A single tryptophan sits on a strand of the target, a bacterial DUF3368 domain-containing protein, in a site that also offers helices rich in arginine, leucine and alanine. The binder is an 81-residue minibinder. Every structure and every shift in binding described here comes from computation, and none has been checked by experiment.

Target: MPDAWIINASPLILFARINRLDLFGQLAPNIHIPATVLEEVSSGAAKDSSAHRAIAWAKAYQCPNIPVPPSVERWDLGPGETQVIARCLAGNFWAVLDDRMARRCISAHNLNMIGSLGVILRAKDRGLIDTAKPWVYKLREAGMYVSEELIQQALAALGEGP

Starting binder: SRFERAVERLASQHPPKEAAELRRQLRAARDEIKRDGSLPSVPSSDGGQTIAAIRINGKPLAIVEFEPDPDDDDLDLNVLI

A model of the two together, with the target as the first chain:
């Protein structure tokens, strides 16, 4: 069990869009959201009412930015992703993020992570939602980039086949 | 390799009997995928990912994602559950 989840902007926005930010608090023992991540969500708020909900929810979990190790800095990731990963190096924390290059950086540093799809699958596995299928499709509609084939594999793994 | 580190990271979260079975099934799935070339080439941000359930007594113990490792001839592993 990790001590906390460190949440990036993309999962915050996606789960605000589907009105399920509550799942983070139900799944994670503790939550931290770096100040830079909140700044990134805020920069899009004028064009996305869901960003306002994400900010309001996330303020209770805001934490200050920390120094970034050179091993992470050289990956040239977004500023929010960089802060998420830097914190995960400092403790027994899971990164909650979706970006492909950020996932590779996590893997290179032997860290744990969970993506937006994984959050829904865990919610089903923990009994927090009855079926994963409608929520996975709501996430894709909200902007999660995932193929139909991968969705079908994930649902089949949970026993939610056609 | 990244694969072996990820296997040990997942296995460390489980009691010894489950950990041993997780290692066995994960390595078997990796070997089958590599042998068959079954990672699909899909035009998506997925990059040809494959999801598998690791089961003990028919119940999923873990659900994982395999993807190509761009730095290695092996696979990368991401745990979903």
């Amino acid at each position: 069990m990790p001590d906390a989840w460190i949440i990036n902007a993309s999962p915050l926005i996606l789960f605000a869009r589907i009105n399920r930010l509550d799942l983070f608090g139900q799944l994670a023992p503790n939550i931290h959201i770096p100040a830079t991540v909140l700044e990134e969500v805020s920069s899009g708020a004028a064009k996305d009412s869901s960003a306002h909900r994400a900010i309001a929810w996330a303020k209770a979990y805001q934490c200050p930015n920390i120094p970034v190790p050179p091993s992470v800095e050289r990956w040239d990731l977004g500023p929010g992703e960089t802060q998420v990963i830097a914190r995960c190096l400092a403790g027994n924390f899971w990164a909650v993020l979706d970006d492909r290059m950020a996932r590779r950086c996590i893997s290179a540093h032997n860290l744990n992570m969970i993506g937006s799809l994984g959050v829904i699958l865990r919610a089903k596995d923990r009994g927090l939602i009855d079926t994963a299928k409608p929520w996975v499709y709501k996430l894709r509609e909200a902007g999660m980039y995932v193929s139909e084939e991968l969705i079908q594999q994930a649902l089949a793994a949970l026993g939610e086949g056609p | 390799s990244r694969f072996e580190r990820a296997v040990e990271r997942l296995a460390s979260q489980h009691p010894p009997k489950e950990a041993a079975e997780l290692r066995r099934q994960l390595r078997a799935a990796r070997d089958e995928i590599k042998r068959d070339g079954s990672l699909p080439s899909v035009p998506s941000s997925d990059g040809g990912q494959t999801i598998a359930a690791i089961r003990i007594n028919g119940k999923p113990l873990a659900i994982v994602e395999f993807e190509p490792d761009p730095d290695d001839d092996d696979l990368d592993l991401n745990v979903l559950i």

Residues numbered up to 81 below belong to the binder, and those from 94 upward to the target. Each step mutates the running best, initially the starting binder.

The first step is D46F+T50L+L80W. Loop residue Asp46 hydrogen-bonds to target Ser147, Thr50 grazes Gln153, and Leu80, on the third strand, rests on Leu121 with a backbone hydrogen bond to Arg122. Introducing these mutations is predicted to lower binding sharply. The variant has no reliable placement on the target. Crowding by tryptophan or the lost aspartate bond could be responsible.

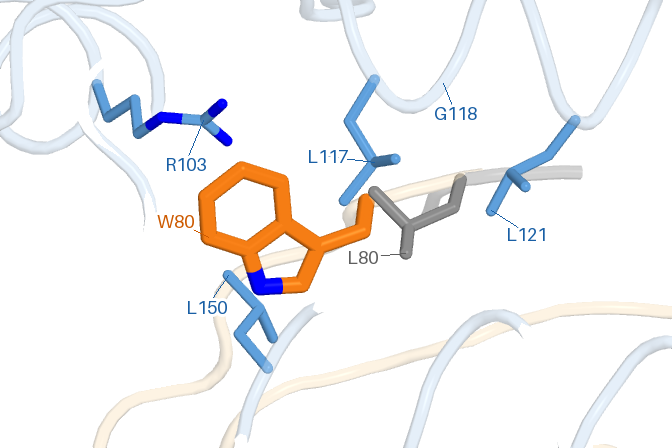
L80W near target Leu117, Gly118 and Leu121, with the old side chain gray, the new one orange and target residues blue. Here and below, any dashes link polar atoms that lie close in one sampled model; the text follows the consensus of the predictions, so the two can differ.

In E67K+P68D, Glu67 on the second strand starts with a salt bridge to target Arg103, while Pro68 has no lasting contact. The computed call is that binding is far down. No dependable complex emerges, plausibly because lysine brings a positive charge up to an arginine.

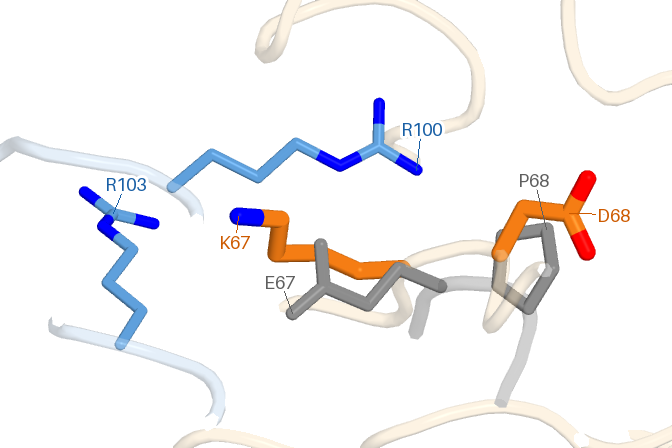
E67K+P68D beside target Arg100 and Arg103.

I51V+D76Q changes Ile51, which lies on target Leu150, Gln153 and Ala154 from the first strand, and Asp76, which hydrogen-bonds to Ser107. For this variant, the predicted result is a loss relative to the running best. Gln76 keeps the hydrogen bond, but Val51 no longer reaches Ala154, suggesting that the smaller side chain underfills the patch.

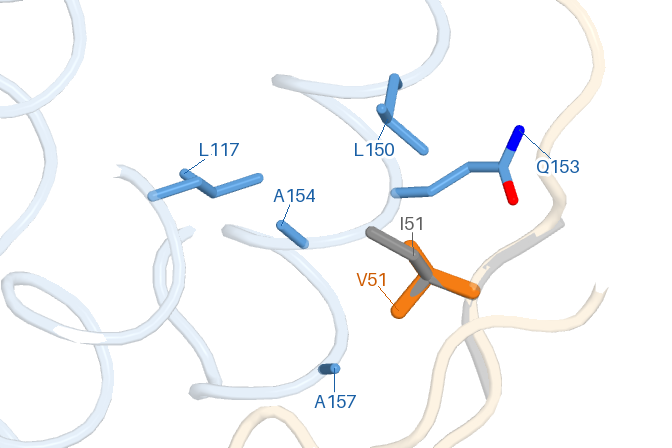
I51V among target Leu150, Gln153, Ala154 and Ala157.

Next is R9H+Q49W+P70E. Helix residue Arg9 hydrogen-bonds to target Asn110 and Asn112, Gln49 leans on Leu150, and Pro70 on Arg104. If you make these mutations, modelled binding goes down. Trp49 adds contact with Arg103, as does binder Glu65 through a salt bridge, but Glu70 only skims Arg104 and His9 disengages. Histidine is probably too short to reach the asparagines.

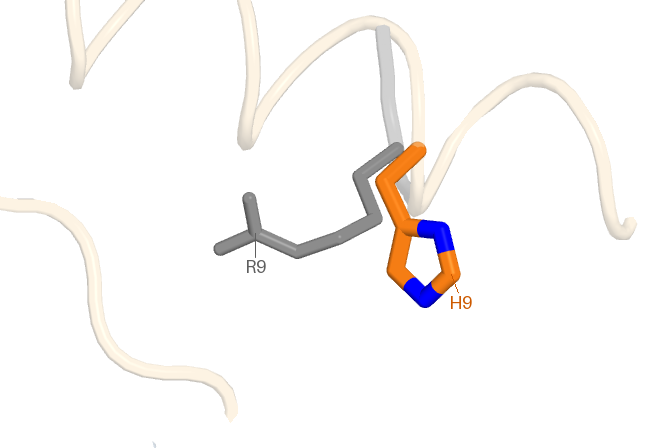
R9H, with the old binder laid onto the new pose and no target residue near enough to draw.

R9T+I51S+N78M replaces Arg9 at the target asparagines, Ile51 on the Leu150 patch, and Asn78, which brushes Met113. Introducing them is expected to weaken binding greatly. The binder finds no convincing position, perhaps because two small polar residues give up both arginine's reach and isoleucine's hydrophobic surface.

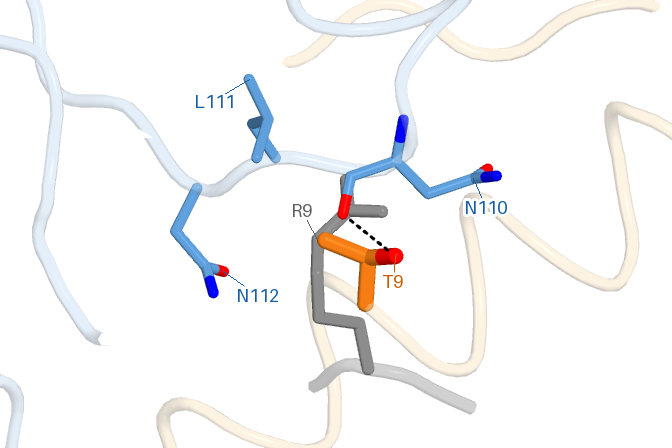
R9T near target Asn110, Leu111 and Asn112.

V42G+G47D alters a binder loop, where Val42 has no regular contact and Gly47 just meets target Arg100. Here the prediction is that binding is up, and the pair becomes part of the running best. Asp47 hydrogen-bonds to Tyr145, and Gly42 lightly touches Gln153. In the binder, Pro43 and Pro68 gain backbone hydrogen bonds to target Gln153 and Arg100 respectively, and Glu67 settles against Arg100. Glycine may let the loop adjust while aspartate anchors it.

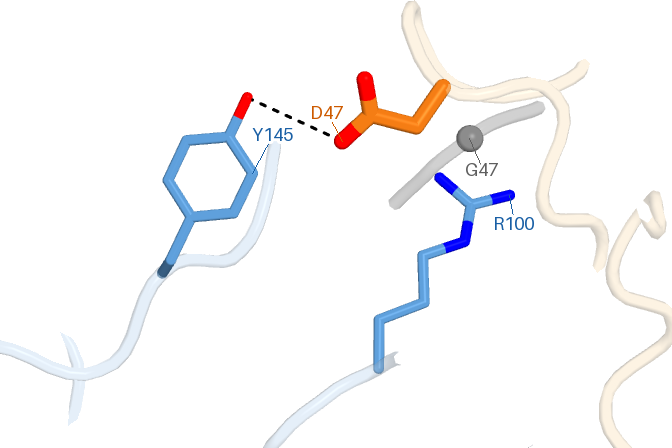
G47D with target Arg100 and Tyr145.

E67K+L80K puts lysine in place of Glu67, now bridging target Arg100 and Arg103, and of Leu80, which sits on Leu121. The computed result is a heavy loss relative to the running best. No trustworthy pose is found. Charge repulsion is again a likely cause, along with a charged group facing a hydrophobic surface.

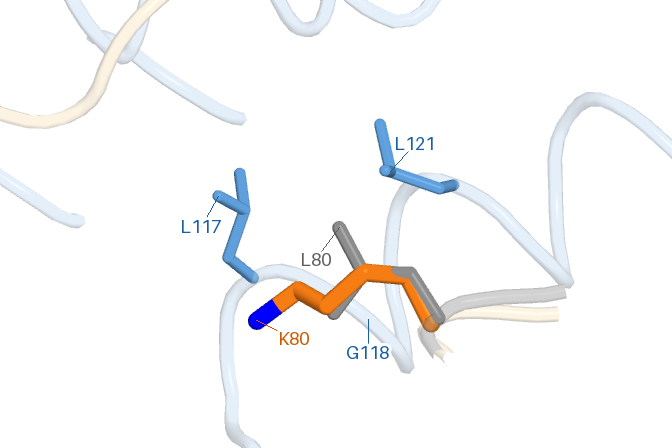
L80K near target Leu117, Gly118 and Leu121, with the variant laid onto the earlier design's pose.

In R5K+P43V+D76E, Arg5 begins against target Asn110, Pro43 bonds through its backbone to Gln153, and Asp76 is at the fringe of Arg104 and Ser107. With these mutations, predicted binding drops steeply. Lys5 hardly reaches Asn110, Val43 keeps the backbone bond, and Glu76 hydrogen-bonds to Ser107. Binder Glu67 loses its packing on Arg100, and Pro68 its bond to it. A shift there may contribute, though the contacts do little to explain so large a fall.

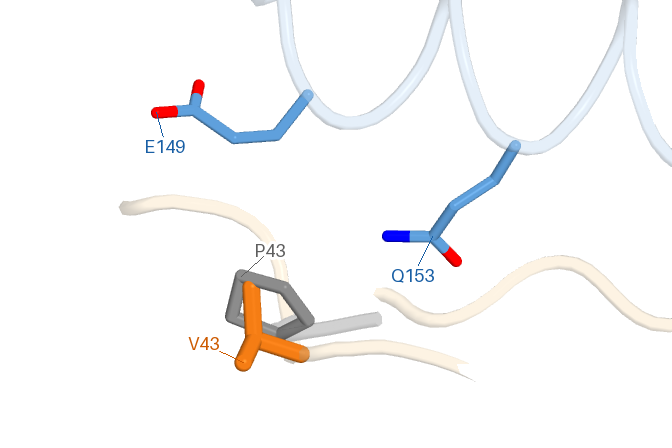
P43V beside target Glu149 and Gln153.

D47V+E67D+V79L changes Asp47, bonded to target Tyr145, Glu67, paired with Arg100 and Arg103, and Val79, in faint contact with Met113 and Arg122. The computed call is that binding is down. Val47 cannot make the tyrosine bond, Asp67 keeps both salt bridges without packing on Arg100, and Leu79 stays peripheral. Neighbouring contacts reshuffle, with binder Pro43 and Pro70 losing theirs. Keeping the charge at 67 seems insufficient to offset these changes.

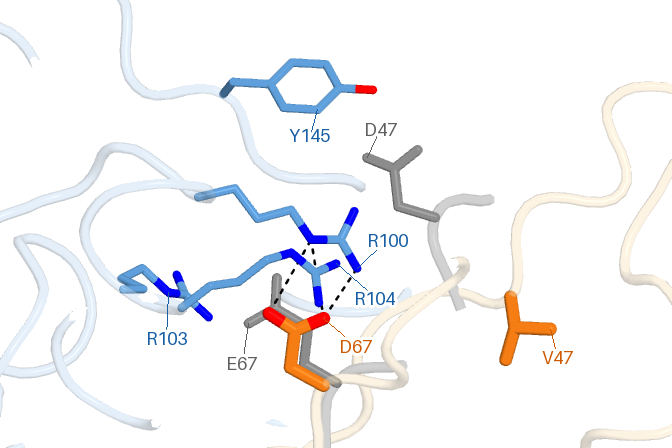
E67D+D47V with target Arg100, Arg103, Arg104 and Tyr145.

G42N+S44E replaces two loop residues that only graze target Gln153. Introducing it is predicted to lower binding markedly. Neither new residue holds a contact, and the bonds from binder Pro43 to Gln153 and Asp47 to Tyr145 vanish, as does Glu67's packing on Arg100. These two positions probably act through the shape of the loop.

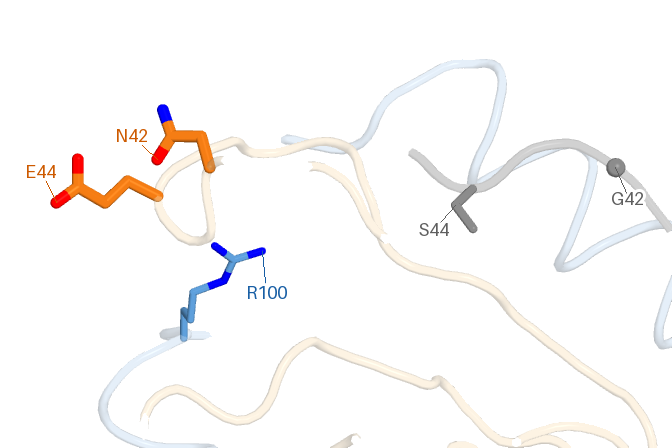
S44E+G42N near target Arg100, with the old binder laid onto the new pose.

Q49S+I51L mutates two residues that both lie on target Leu150, Ile51 also covering Gln153 and Ala154. For this variant, the modelled result is a large loss against the running best. Leu51 meets the same partners, but Ser49 leaves Leu150. Binder Asp47 loses Tyr145 and Glu67 stops packing on Arg100, although Glu65 gains a salt bridge to Arg103. A shorter residue at 49 or different branching at 51 may unseat the loop.

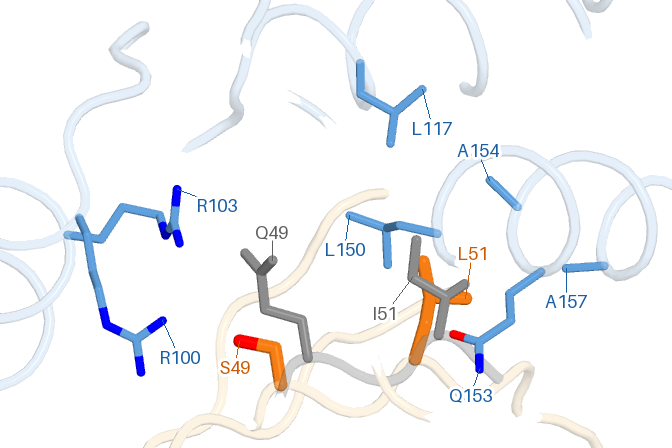
I51L+Q49S with target Arg100, Leu150, Gln153 and Ala154.

In P43K+P60R+N78F, Pro43 has its backbone bond to target Gln153, Pro60 on the second strand has no stable partner, and Asn78 brushes Arg103 and Met113. If you make these mutations, predicted binding goes up, so all three are carried forward. Lys43 retains the backbone bond, Arg60 forms a salt bridge with Asp125, and Phe78 lies against Arg103, Ser107 and Met113. Binder Glu65 also pairs with Arg103, while Arg9 sheds some packing. The new charge pair and the ring's broad surface are both plausible contributors.

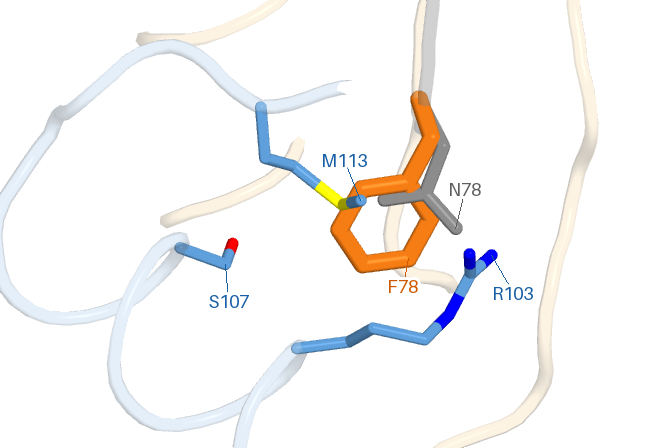
N78F with target Arg103, Ser107 and Met113.

Q13R+S45D+E65M involves helix residue Gln13, which makes no steady contact, Ser45, at the edge of target Ser147, and Glu65, salt-bridged to Arg103. Introducing it is expected to raise binding, and this variant becomes the running best. Arg13 lies on Trp94 and hydrogen-bonds to Asn112, despite coming near the like-charged Arg122. Asp45 hydrogen-bonds to Ser147, and binder Arg60 adds contact with Leu158. Met65 gives up the salt bridge and only skims the target. The gains, perhaps including a cation–π interaction with the tryptophan, appear to outweigh the costs.

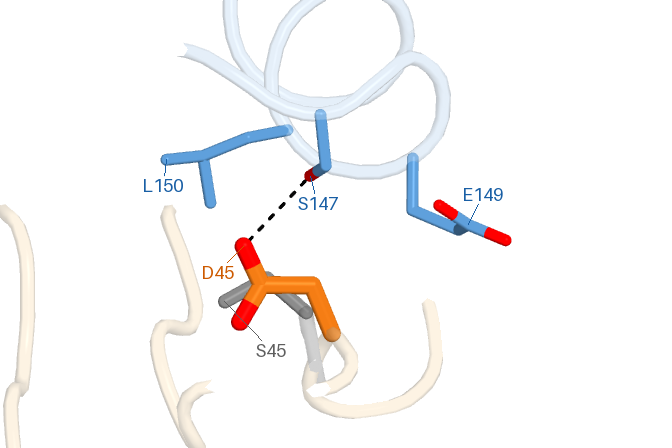
S45D beside target Ser147, Glu149 and Leu150.

R5A+T50A+L75F changes Arg5, resting on target Asn110, Thr50, which grazes Leu150 and Gln153, and Leu75, which has no lasting contact. The computed call is that binding is about flat, and the running best is unchanged. Both alanines touch only lightly, and Phe75 stays uninvolved. Elsewhere, gains such as a salt bridge from binder Asp69 to Arg104 accompany Asp47's loss of packing on Tyr145. The three old side chains seem to contribute little, unless their effects cancel.

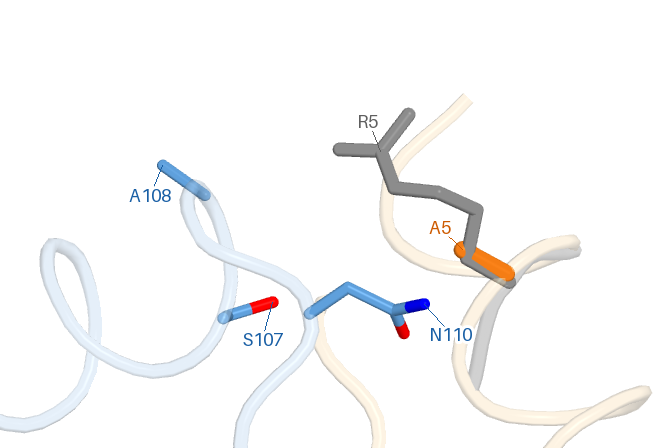
R5A near target Ser107, Ala108 and Asn110.

In A53K+E67I, Ala53 on the first strand starts against target Ala157, and Glu67 lies on Arg100 while bridging to Arg103. The predicted result is a severe loss relative to the running best. Lys53 hydrogen-bonds to the Ala157 backbone, but binder Arg55 loses its own bond there, and Arg60 leaves Leu158. Ile67 touches Arg103 without any charge pairing. Lysine may displace its neighbours while isoleucine leaves the arginines unbalanced.

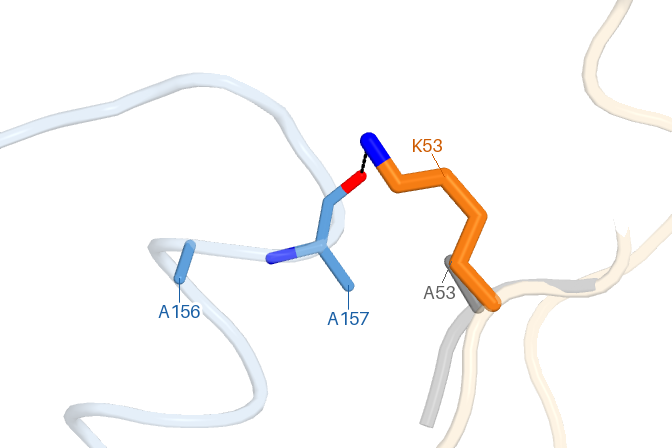
A53K beside target Ala156 and Ala157.

The overall best design carries Q13R+V42G+P43K+S45D+G47D+P60R+E65M+N78F. It is predicted to bind far better than the starting binder, with a confidently modelled interface.

Final binder: SRFERAVERLASRHPPKEAAELRRQLRAARDEIKRDGSLPSGKSDDDGQTIAAIRINGKRLAIVMFEPDPDDDDLDLFVLI

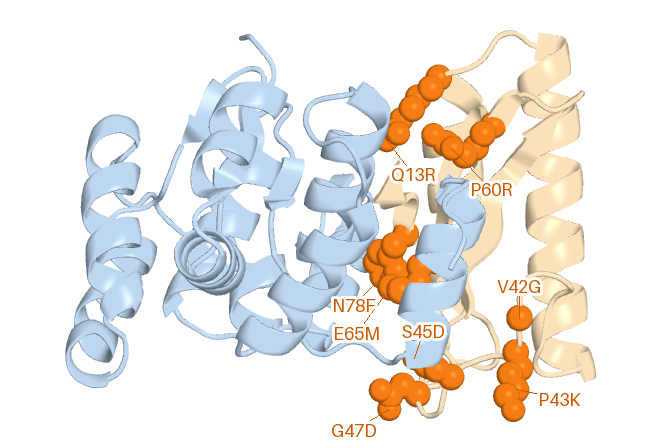
The whole final complex, with the target pale blue, the binder pale orange and side chains that differ from the start as orange spheres.

Since every step combines mutations, what this target wants is inferred from groups of changes. The predictions favor a hydrophobic centre on the binder's strands: Ile51 on target Leu150 and Ala154, a small Ala53 and Ile63 on Ala157, Phe78 on Met113, and Leu80 and Ile81 on Leu121. Around it they favor matched charges, with Glu67 facing target Arg100 and Arg103, and Arg60 facing Asp125. Long arginines at binder positions 9 and 13 reach Asn110, Asn112 and Trp94. The loop does best with glycine at 42, Gln49 on Leu150, and aspartates at 45 and 47 to accept hydrogen bonds from Ser147 and Tyr145.

The predictions argue against replacing Glu67, especially with lysine, against shortening Arg9 or substituting Ile51, and against lysine at 53 or tryptophan or lysine at 80. Even lightly contacting loop positions such as 42 and 44 call for care, whereas binder positions 5, 50 and 75 appear to accept at least some change.